Binder design against a DUF2383 domain-containing protein

The target is a DUF2383 domain-containing protein from Nevskiaceae.

Target sequence: MSTPDTISLLNRLIVAEKNGESALRAAAEEAHHDDLRDALMEYSRFFAASARELQDAVRALGGTPAALGTFGNTLHRTWMHLKAAALGRDERVILDEVESDESTAEALLADAVTWDTPPHIQALLKRQYEGARQRHQAVRRWRQQLDRAA

Starting minibinder sequence: MARQFKEALRMLVENADPEQREAFRAYVEKRQEEIRAYIEEHGLSRGARLLLRLLSVVAKIVDNGPEEEALERARDYVERILRLQ

Predicted starting complex, target first:
């Protein structure tokens, strides 16, 4: 697999992870319960750290990390706030959107680990994939907790 | 945040290549499906209606280009939705 193809793959993941960071931060701002807010901020920081790791990998390959995600990032972050405001600031709505973001990142990483990338990038992608899976499951547990409280 | 949304939307649509434009169109369509599913499960509300109206305006901007009148309509919907709090 060529270096430009690897850079392209990593840049698509960077965009998704930066979107996830911003969306989860927005979701934390909308959350009512302190423990959920703290969890969402933590998940946002995992996205930020993951994006930074991929940005470093792109630079090490001689590429330029994606910058065009800024506009999409702003739109996606705003969407979280709009959905919360429009639908009664319901934490179930917020968590459904968060789950969508985690699921998107997980799906992109699941595909990325199947690519023939250099061993150190493969290890990085696999670790990020496992992290995304774990966070997706954690979000589902939060969501189920709200259903039981209803 | 309404002004930032308008500017980001303009810049995204003006600068998107065909692949990026199609990805954004798919993004908008997925959000429309989500709100329609919400309405089917929970019933129509003013908030849900405004979300669909916003998404419709955004979809037309993606298809027809970022004309100022359409962008301003999107900004106005964003502001109206945020004031439902």
């Amino acid at each position: 697999m060529s270096t430009p193809d690897t850079i392209s793959l990593l840049n698509r993941l960077i965009v998704a992870e930066k979107n996830g960071e911003s969306a989860l931060r927005a979701a934390a701002e909308e959350a009512h319960h302190d423990d959920l807010r703290d969890a969402l901020m933590e998940y946002s920081r995992f996205f930020a750290a993951s994006a930074r790791e991929l940005q470093d990998a792109v630079r090490a390959l001689g590429g330029t990390p994606a910058a065009l995600g800024t506009f999409g990032n702003t739109l996606h972050r705003t969407w979280m706030h709009l959905k919360a405001a429009a639908l009664g600031r319901d934490e179930r709505v917020i968590l459904d959107e968060v789950e969508s973001d985690e699921s998107t990142a997980e799906a992109l990483l699941a595909d990325a680990v199947t690519w023939d990338t250099p061993p150190h990038i493969q290890a990085l992608l696999k670790r990020q994939y496992e992290g995304a899976r774990q966070r997706h499951q954690a979000v589902r547990r939060w969501r189920q907790q709200l259903d039981r409280a209803a | 945040m309404a002004r930032q949304f308008k500017e980001a939307l303009r810049m995204l649509v003006e600068n998107a290549d065909p692949e990026q434009r199609e990805a954004f169109r798919a993004y908008v369509e997925k959000r429309q499906e989500e709100i329609r599913a919400y309405i089917e499960e929970h019933g129509l509300s003013r908030g849900a209606r405004l979300l669909l109206r916003l998404l419709s305006v955004v979809a037309k901007i993606v298809d027809n280009g970022p004309e100022e009148e359409a962008l301003e309509r999107a900004r106005d919907y964003v502001e109206r939705i945020l004031r439902l709090q």

All structures and changes in binding described here are a computer model's predictions, not measurements.

Round 1. The starting design is the first incumbent, the design to beat. Binder L82, in helix 4, touches target H81 and L82. What does replacing L to F at position 82 do?

Result: The ranking is about the same, and the incumbent stays. F82 keeps those contacts and also reaches target A85. The site seems to have room for a ring without rewarding it.

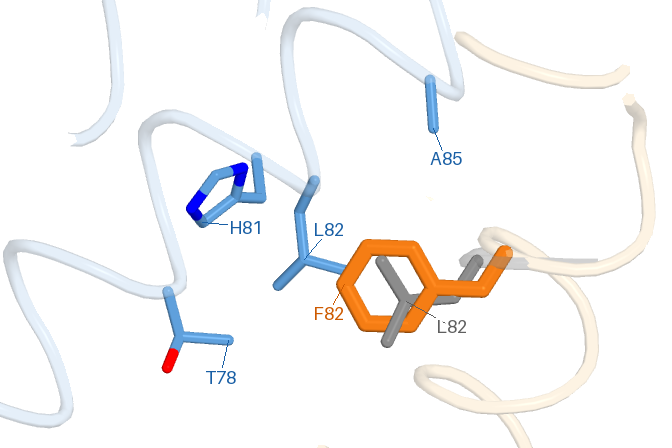
L to F at position 82 beside target H81, L82 and A85, with the old side chain gray, the new one orange and target residues blue. These views use one predicted model apiece and draw its polar contacts as dashes; the text counts only contacts that most of the models share.

Round 2. Binder E34, in helix 2, forms a salt bridge with target K83 but lies near the like-charged target E97. What follows from reversing its charge, E to K at position 34?

Result: Predicted binding is essentially unchanged, so E34 stays. K34 only grazes target D96 and S100, while binder R31 gains a salt bridge with target E97. The electrostatic gains and losses may cancel.

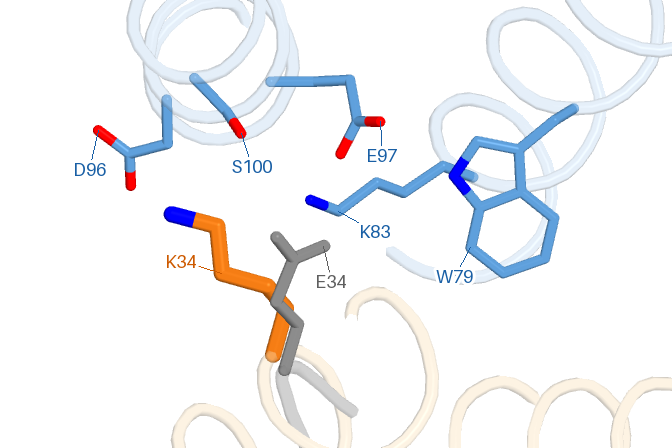
E to K at position 34, with target K83, D96, E97 and S100.

Round 3. Binder E34 pairs with target K83, and binder A48, in helix 3, brushes target A86 and L87. How do E to W at position 34 and A to F at position 48 fare together?

Result: The pair ranks worse and is dropped. W34 lies against target K83 without a salt bridge, and F48 meets target L87. Since losing that bridge was tolerated in round 2, added bulk is a likelier cause, though either ring could be responsible.

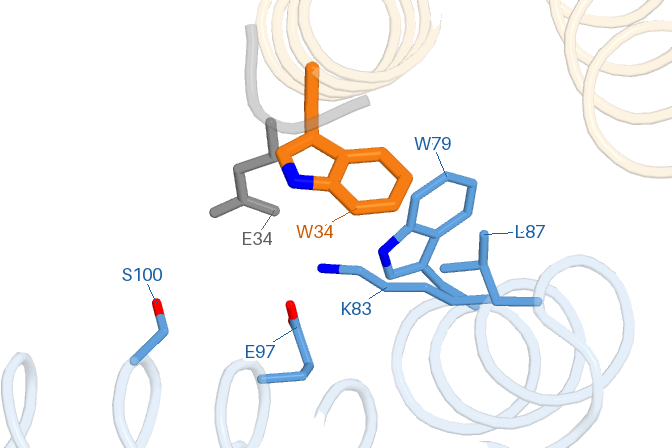
E to W at position 34, with target W79, K83 and E97.

Round 4. Binder Y38, in helix 2, rests against target L87. What is the effect of E in its place, Y to E at position 38?

Result: This replacement is predicted to weaken binding, and Y38 stays. E38 still reaches target L87, but a charged carboxylate is probably a poorer partner for leucine than a broad aromatic ring.

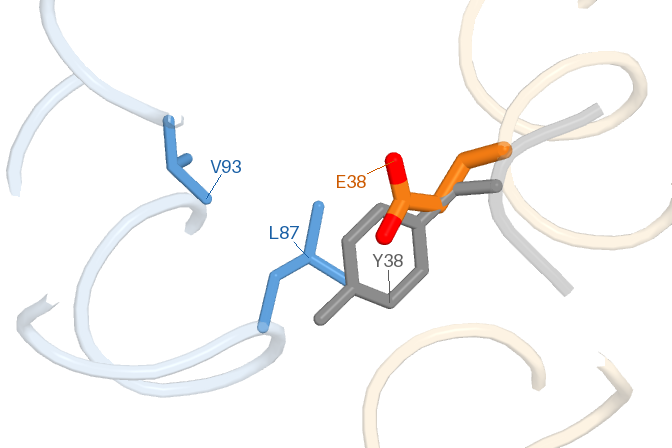
Y to E at position 38, with target L87 and V93.

Round 5. Binder I35, in helix 2, touches target W79, and binder I81, in helix 4, touches target L82 and A86. What happens with I to V at position 35 and I to F at position 81?

Result: The variant ranks worse and is set aside. Both new residues keep the old partners, so the contacts do not explain the decline, and neither replacement can be singled out.

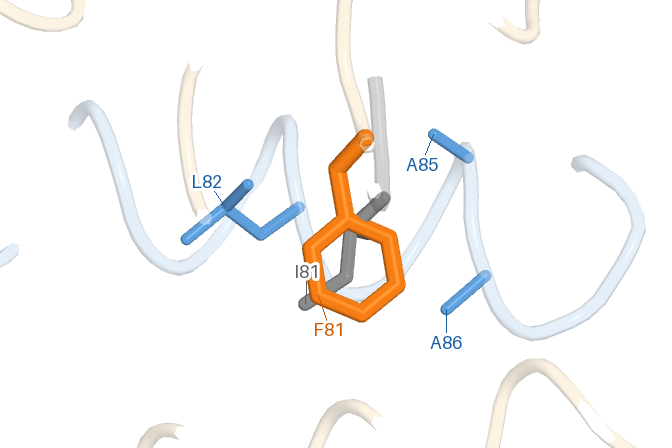
I to F at position 81, with target L82, A85 and A86.

Round 6. Binder I35 sits against target W79. Does moving its side-chain branch, I to L at position 35, matter?

Result: The ranking hardly moves, and I35 is retained. L35 makes no lasting contact with the target, and the salt bridge from binder E34 to target K83 disappears. Neither interaction appears essential.

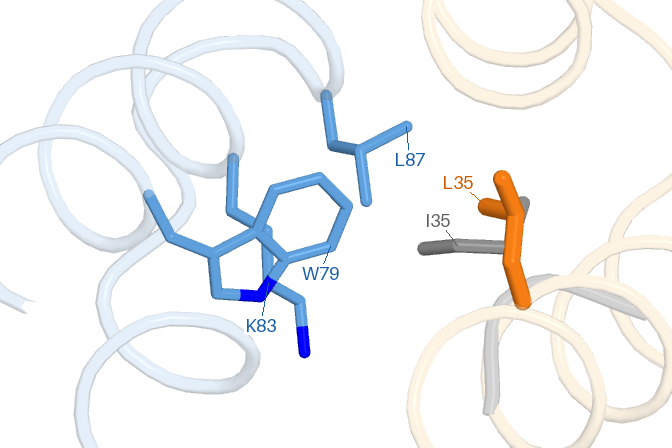
I to L at position 35, with target W79, K83 and L87.

Round 7. Binder L51, in helix 3, nestles among target W79, L82, A86 and L87. Binder Q85, at the chain's end, touches target A85 and hydrogen-bonds to target R89. What comes of L to F at position 51 with Q to L at position 85?

Result: Together they are predicted to weaken binding, and neither is kept. F51 trades target L87 for K83, binder I35 shifts from target W79 to L87, and L85 loses hold of the target. The ring may disturb a close fit, or the missing hydrogen bond may matter.

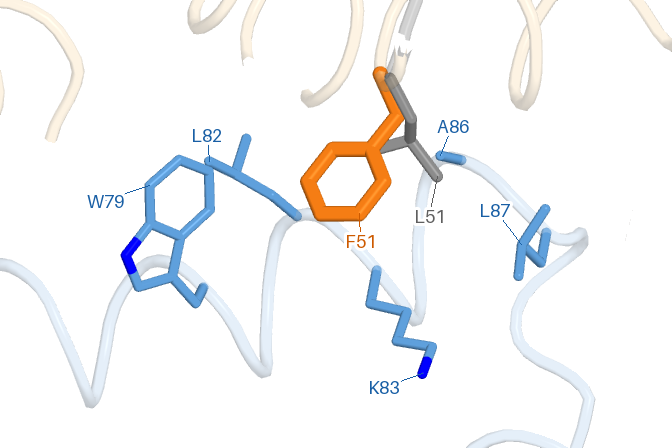
L to F at position 51, with target W79, L82, K83, A86 and L87.

Round 8. Binder L9, in helix 1, contacts target L75. How does the larger side chain from L to Y at position 9 do?

Result: It ranks worse, leaving the incumbent in place. Y9 still touches target L75, but binder F5 loses that residue and binder A8 loses target F71 and T74. Tyrosine probably nudges helix 1 out of its seat.

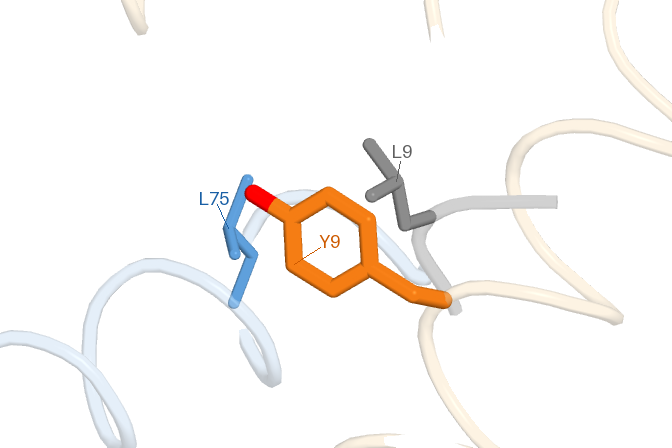
L to Y at position 9, with target L75.

Round 9. In helix 2, binder Q20 skims target L68 and binder F24 leans on target L75. What do Q to L at position 20 and F to N at position 24 bring?

Result: Predicted binding weakens, and both are discarded. L20 finds no stable partner on the target, and N24 touches target F71 instead of L75. Putting a small polar amide on this hydrophobic patch is a plausible cause, though it is not tested alone.

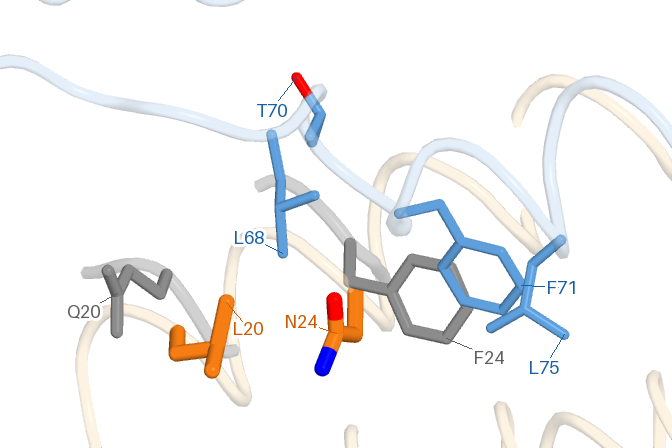
F to N at position 24 and Q to L at position 20, with target L68, F71 and L75.

Round 10. Binder L12, in helix 1, touches target F71 and L75, while binder A74, in helix 4, has no regular target contact. What is the outcome of L to F at position 12 with A to V at position 74?

Result: The pair ranks better and becomes the incumbent. F12 settles against target F71, which binder L9 and F24 now also reach, and binder Y27 gains target L75, while binder A8 and L9 lose it. Aromatic packing around target F71 may help. V74 stays off the target but could contribute through the binder's fold, so the credit cannot be divided.

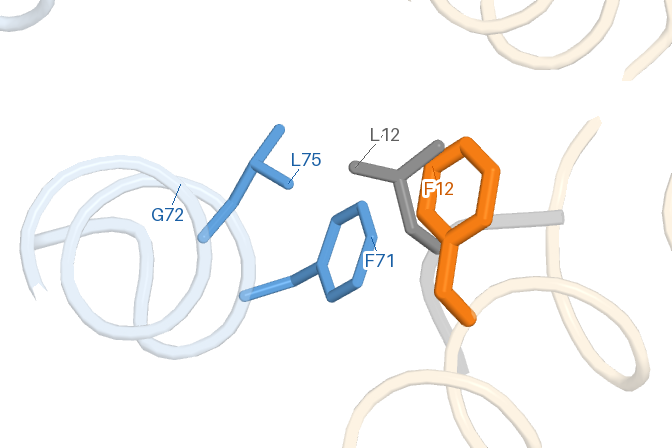
L to F at position 12, with target F71, G72 and L75.

Round 11. Binder F12 now meets target F71, and binder L51 lies among target W79, L82, A86 and L87. What about F to T at position 12 with L to N at position 51?

Result: This design ranks far worse and is rejected. T12 touches target F71 and L75, while N51 keeps target W79 and A86 but loses both leucines. Each replacement puts a polar group on a hydrophobic patch, where shedding water is likely costly. Their separate shares are unknown.

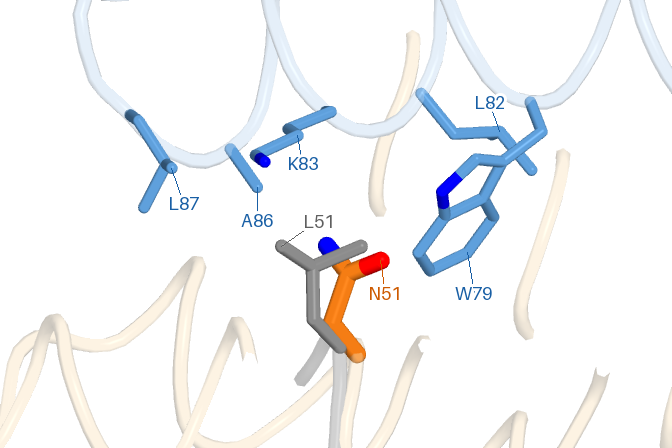
L to N at position 51, with target W79, L82, K83, A86 and L87.

Round 12. With binder F12 against target F71, how does F to M at position 12 compare?

Result: Methionine is predicted to weaken binding, so F12 stays. M12 touches target F71 and L75, much as the original leucine did, and the contacts that binder L9, F24 and Y27 gained in round 10 vanish. With V74 held constant, this suggests that a rigid ring suits the site better than a flexible hydrophobic chain.

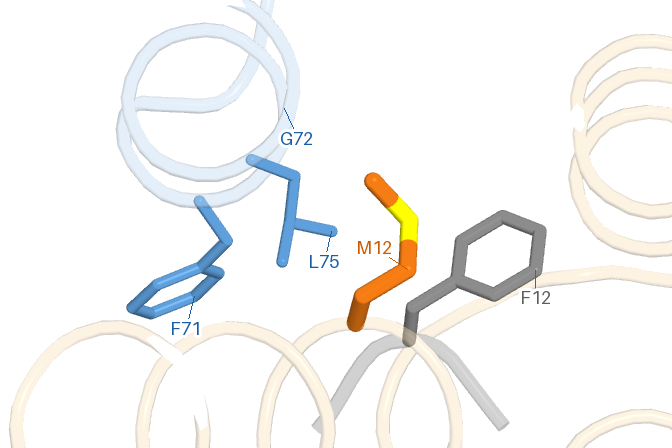
F to M at position 12, with target F71, G72 and L75.

Round 13. Binder R31, in helix 2, lies along target W79. What changes with R to K at position 31, which keeps the positive charge?

Result: The replacement is predicted to strengthen binding and joins F12 and V74 in a new incumbent. K31 keeps target W79 and adds a salt bridge to target E97 and a hydrogen bond to target S100. Lysine's compact tip probably fits these polar partners better while its carbon chain covers the tryptophan. Binder F12 also shifts from target F71 to L75, so its benefit may not depend on one ring pairing.

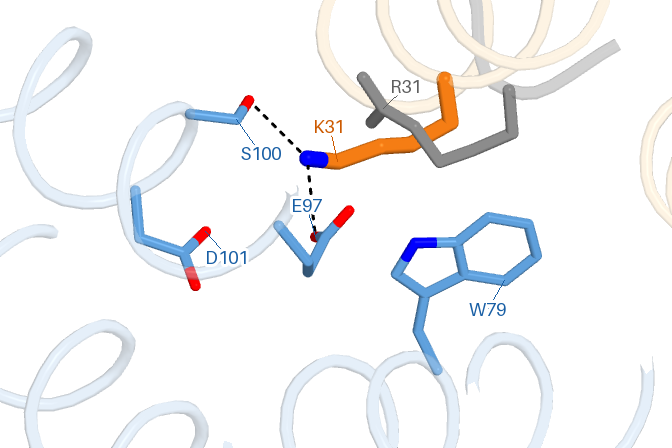
R to K at position 31, with target W79, E97, S100 and D101.

Round 14. Binder N15, in helix 1, makes glancing contact with target F71. What does N to H at position 15 do?

Result: The two designs rank about level, and N15 remains. H15 just brushes target L68 instead. The position is probably too peripheral for this replacement to matter.

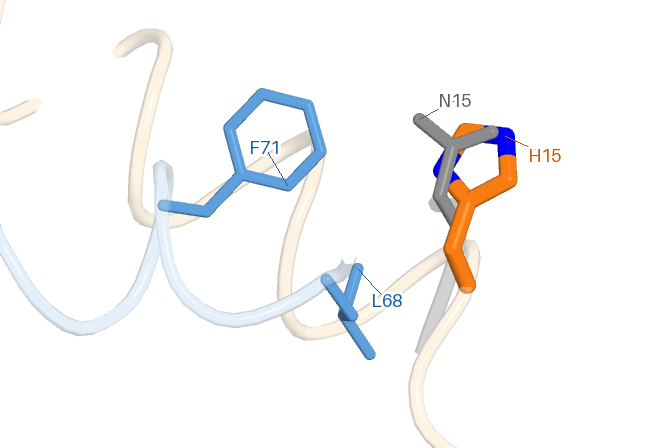
N to H at position 15, with target L68 and F71.

Round 15. In helix 3, binder A48 grazes target L87 and binder L55 touches target W79. How do A to F at position 48 and L to I at position 55 perform?

Result: They are predicted to weaken binding greatly and are not adopted. I55 still meets target W79, but F48 takes up target L87 while binder L51 loses it. F48 also appeared in the losing pair of round 3, which hints at crowding. Isoleucine's branch near the backbone could also fit the helix poorly, and neither replacement is isolated.

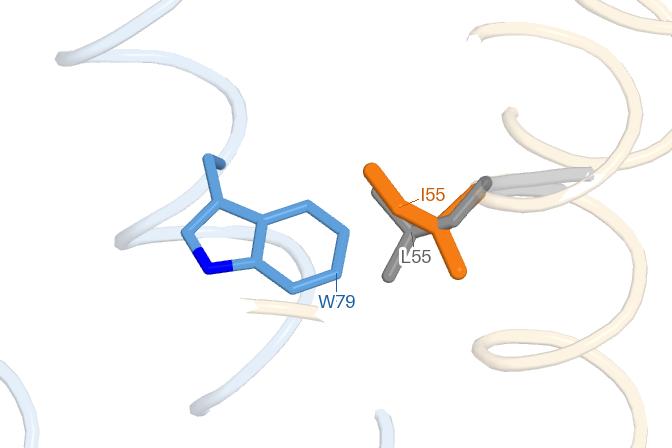
L to I at position 55, with target W79.

Round 16. Binder Y38 rests on target L87, and binder V78, in helix 4, touches target L82. Where do Y to R at position 38 and V to A at position 78 leave the design?

Result: It ranks worse, and the incumbent holds. R38 and A78 keep the old partners, while contacts along helix 1 rearrange. As in round 4, a charged residue may cover target L87 less well than tyrosine, but the smaller alanine could equally be at fault.

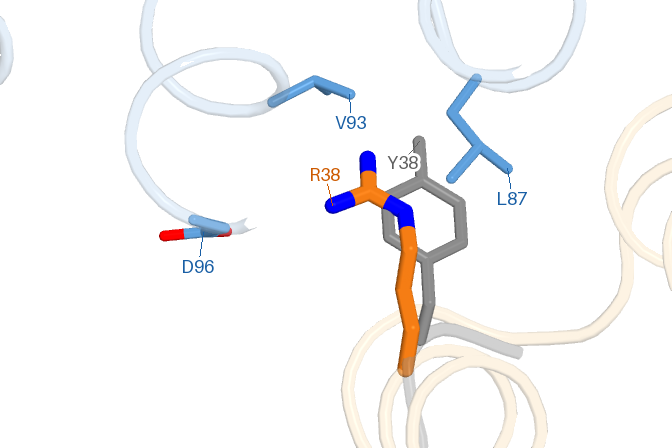
Y to R at position 38, with target L87, V93 and D96.

The best design is the incumbent from round 13, carrying L to F at position 12, R to K at position 31 and A to V at position 74. It ranks far better than the start, and its interface is predicted with confidence.

Final sequence: MARQFKEALRMFVENADPEQREAFRAYVEKKQEEIRAYIEEHGLSRGARLLLRLLSVVAKIVDNGPEEEALERVRDYVERILRLQ

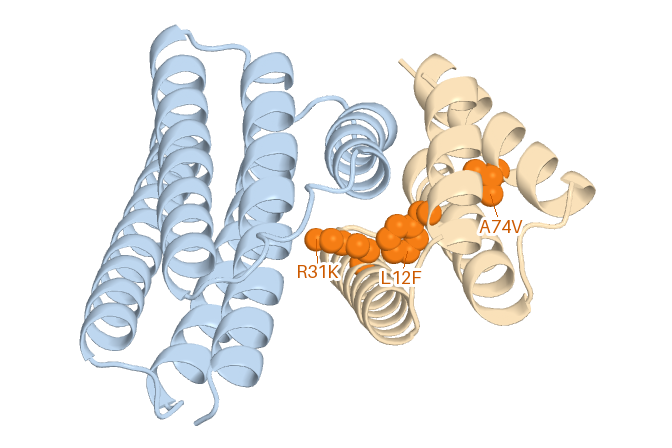
The final complex, with the target pale blue, the binder pale orange and side chains that differ from the start as orange spheres.

For this target, the predictions favor hydrophobic cover along the helical face running from its F71 to its L87. Binder F5, A8, M11, F12 and F24 cover the area around target F71 and L75, with phenylalanine preferred to methionine at position 12. Binder L51, L55, V78 and I81 cover target W79, L82 and A86, and these aliphatic residues are best left as they are, although the evidence comes from paired replacements. Tyrosine at binder position 38 suits target L87. At the polar edge, the model prefers lysine at binder position 31, which links target W79, E97 and S100.

The predictions argue against a bulky tyrosine at binder position 9 and glutamate at 38. Less certainly, they disfavor small polar residues at 12, 24 and 51, and large rings at 48, 51 and 81. Binder positions 15, 34, 35 and 82 each tolerate a replacement without gaining from it, so an extra contact alone is no promise of stronger predicted binding.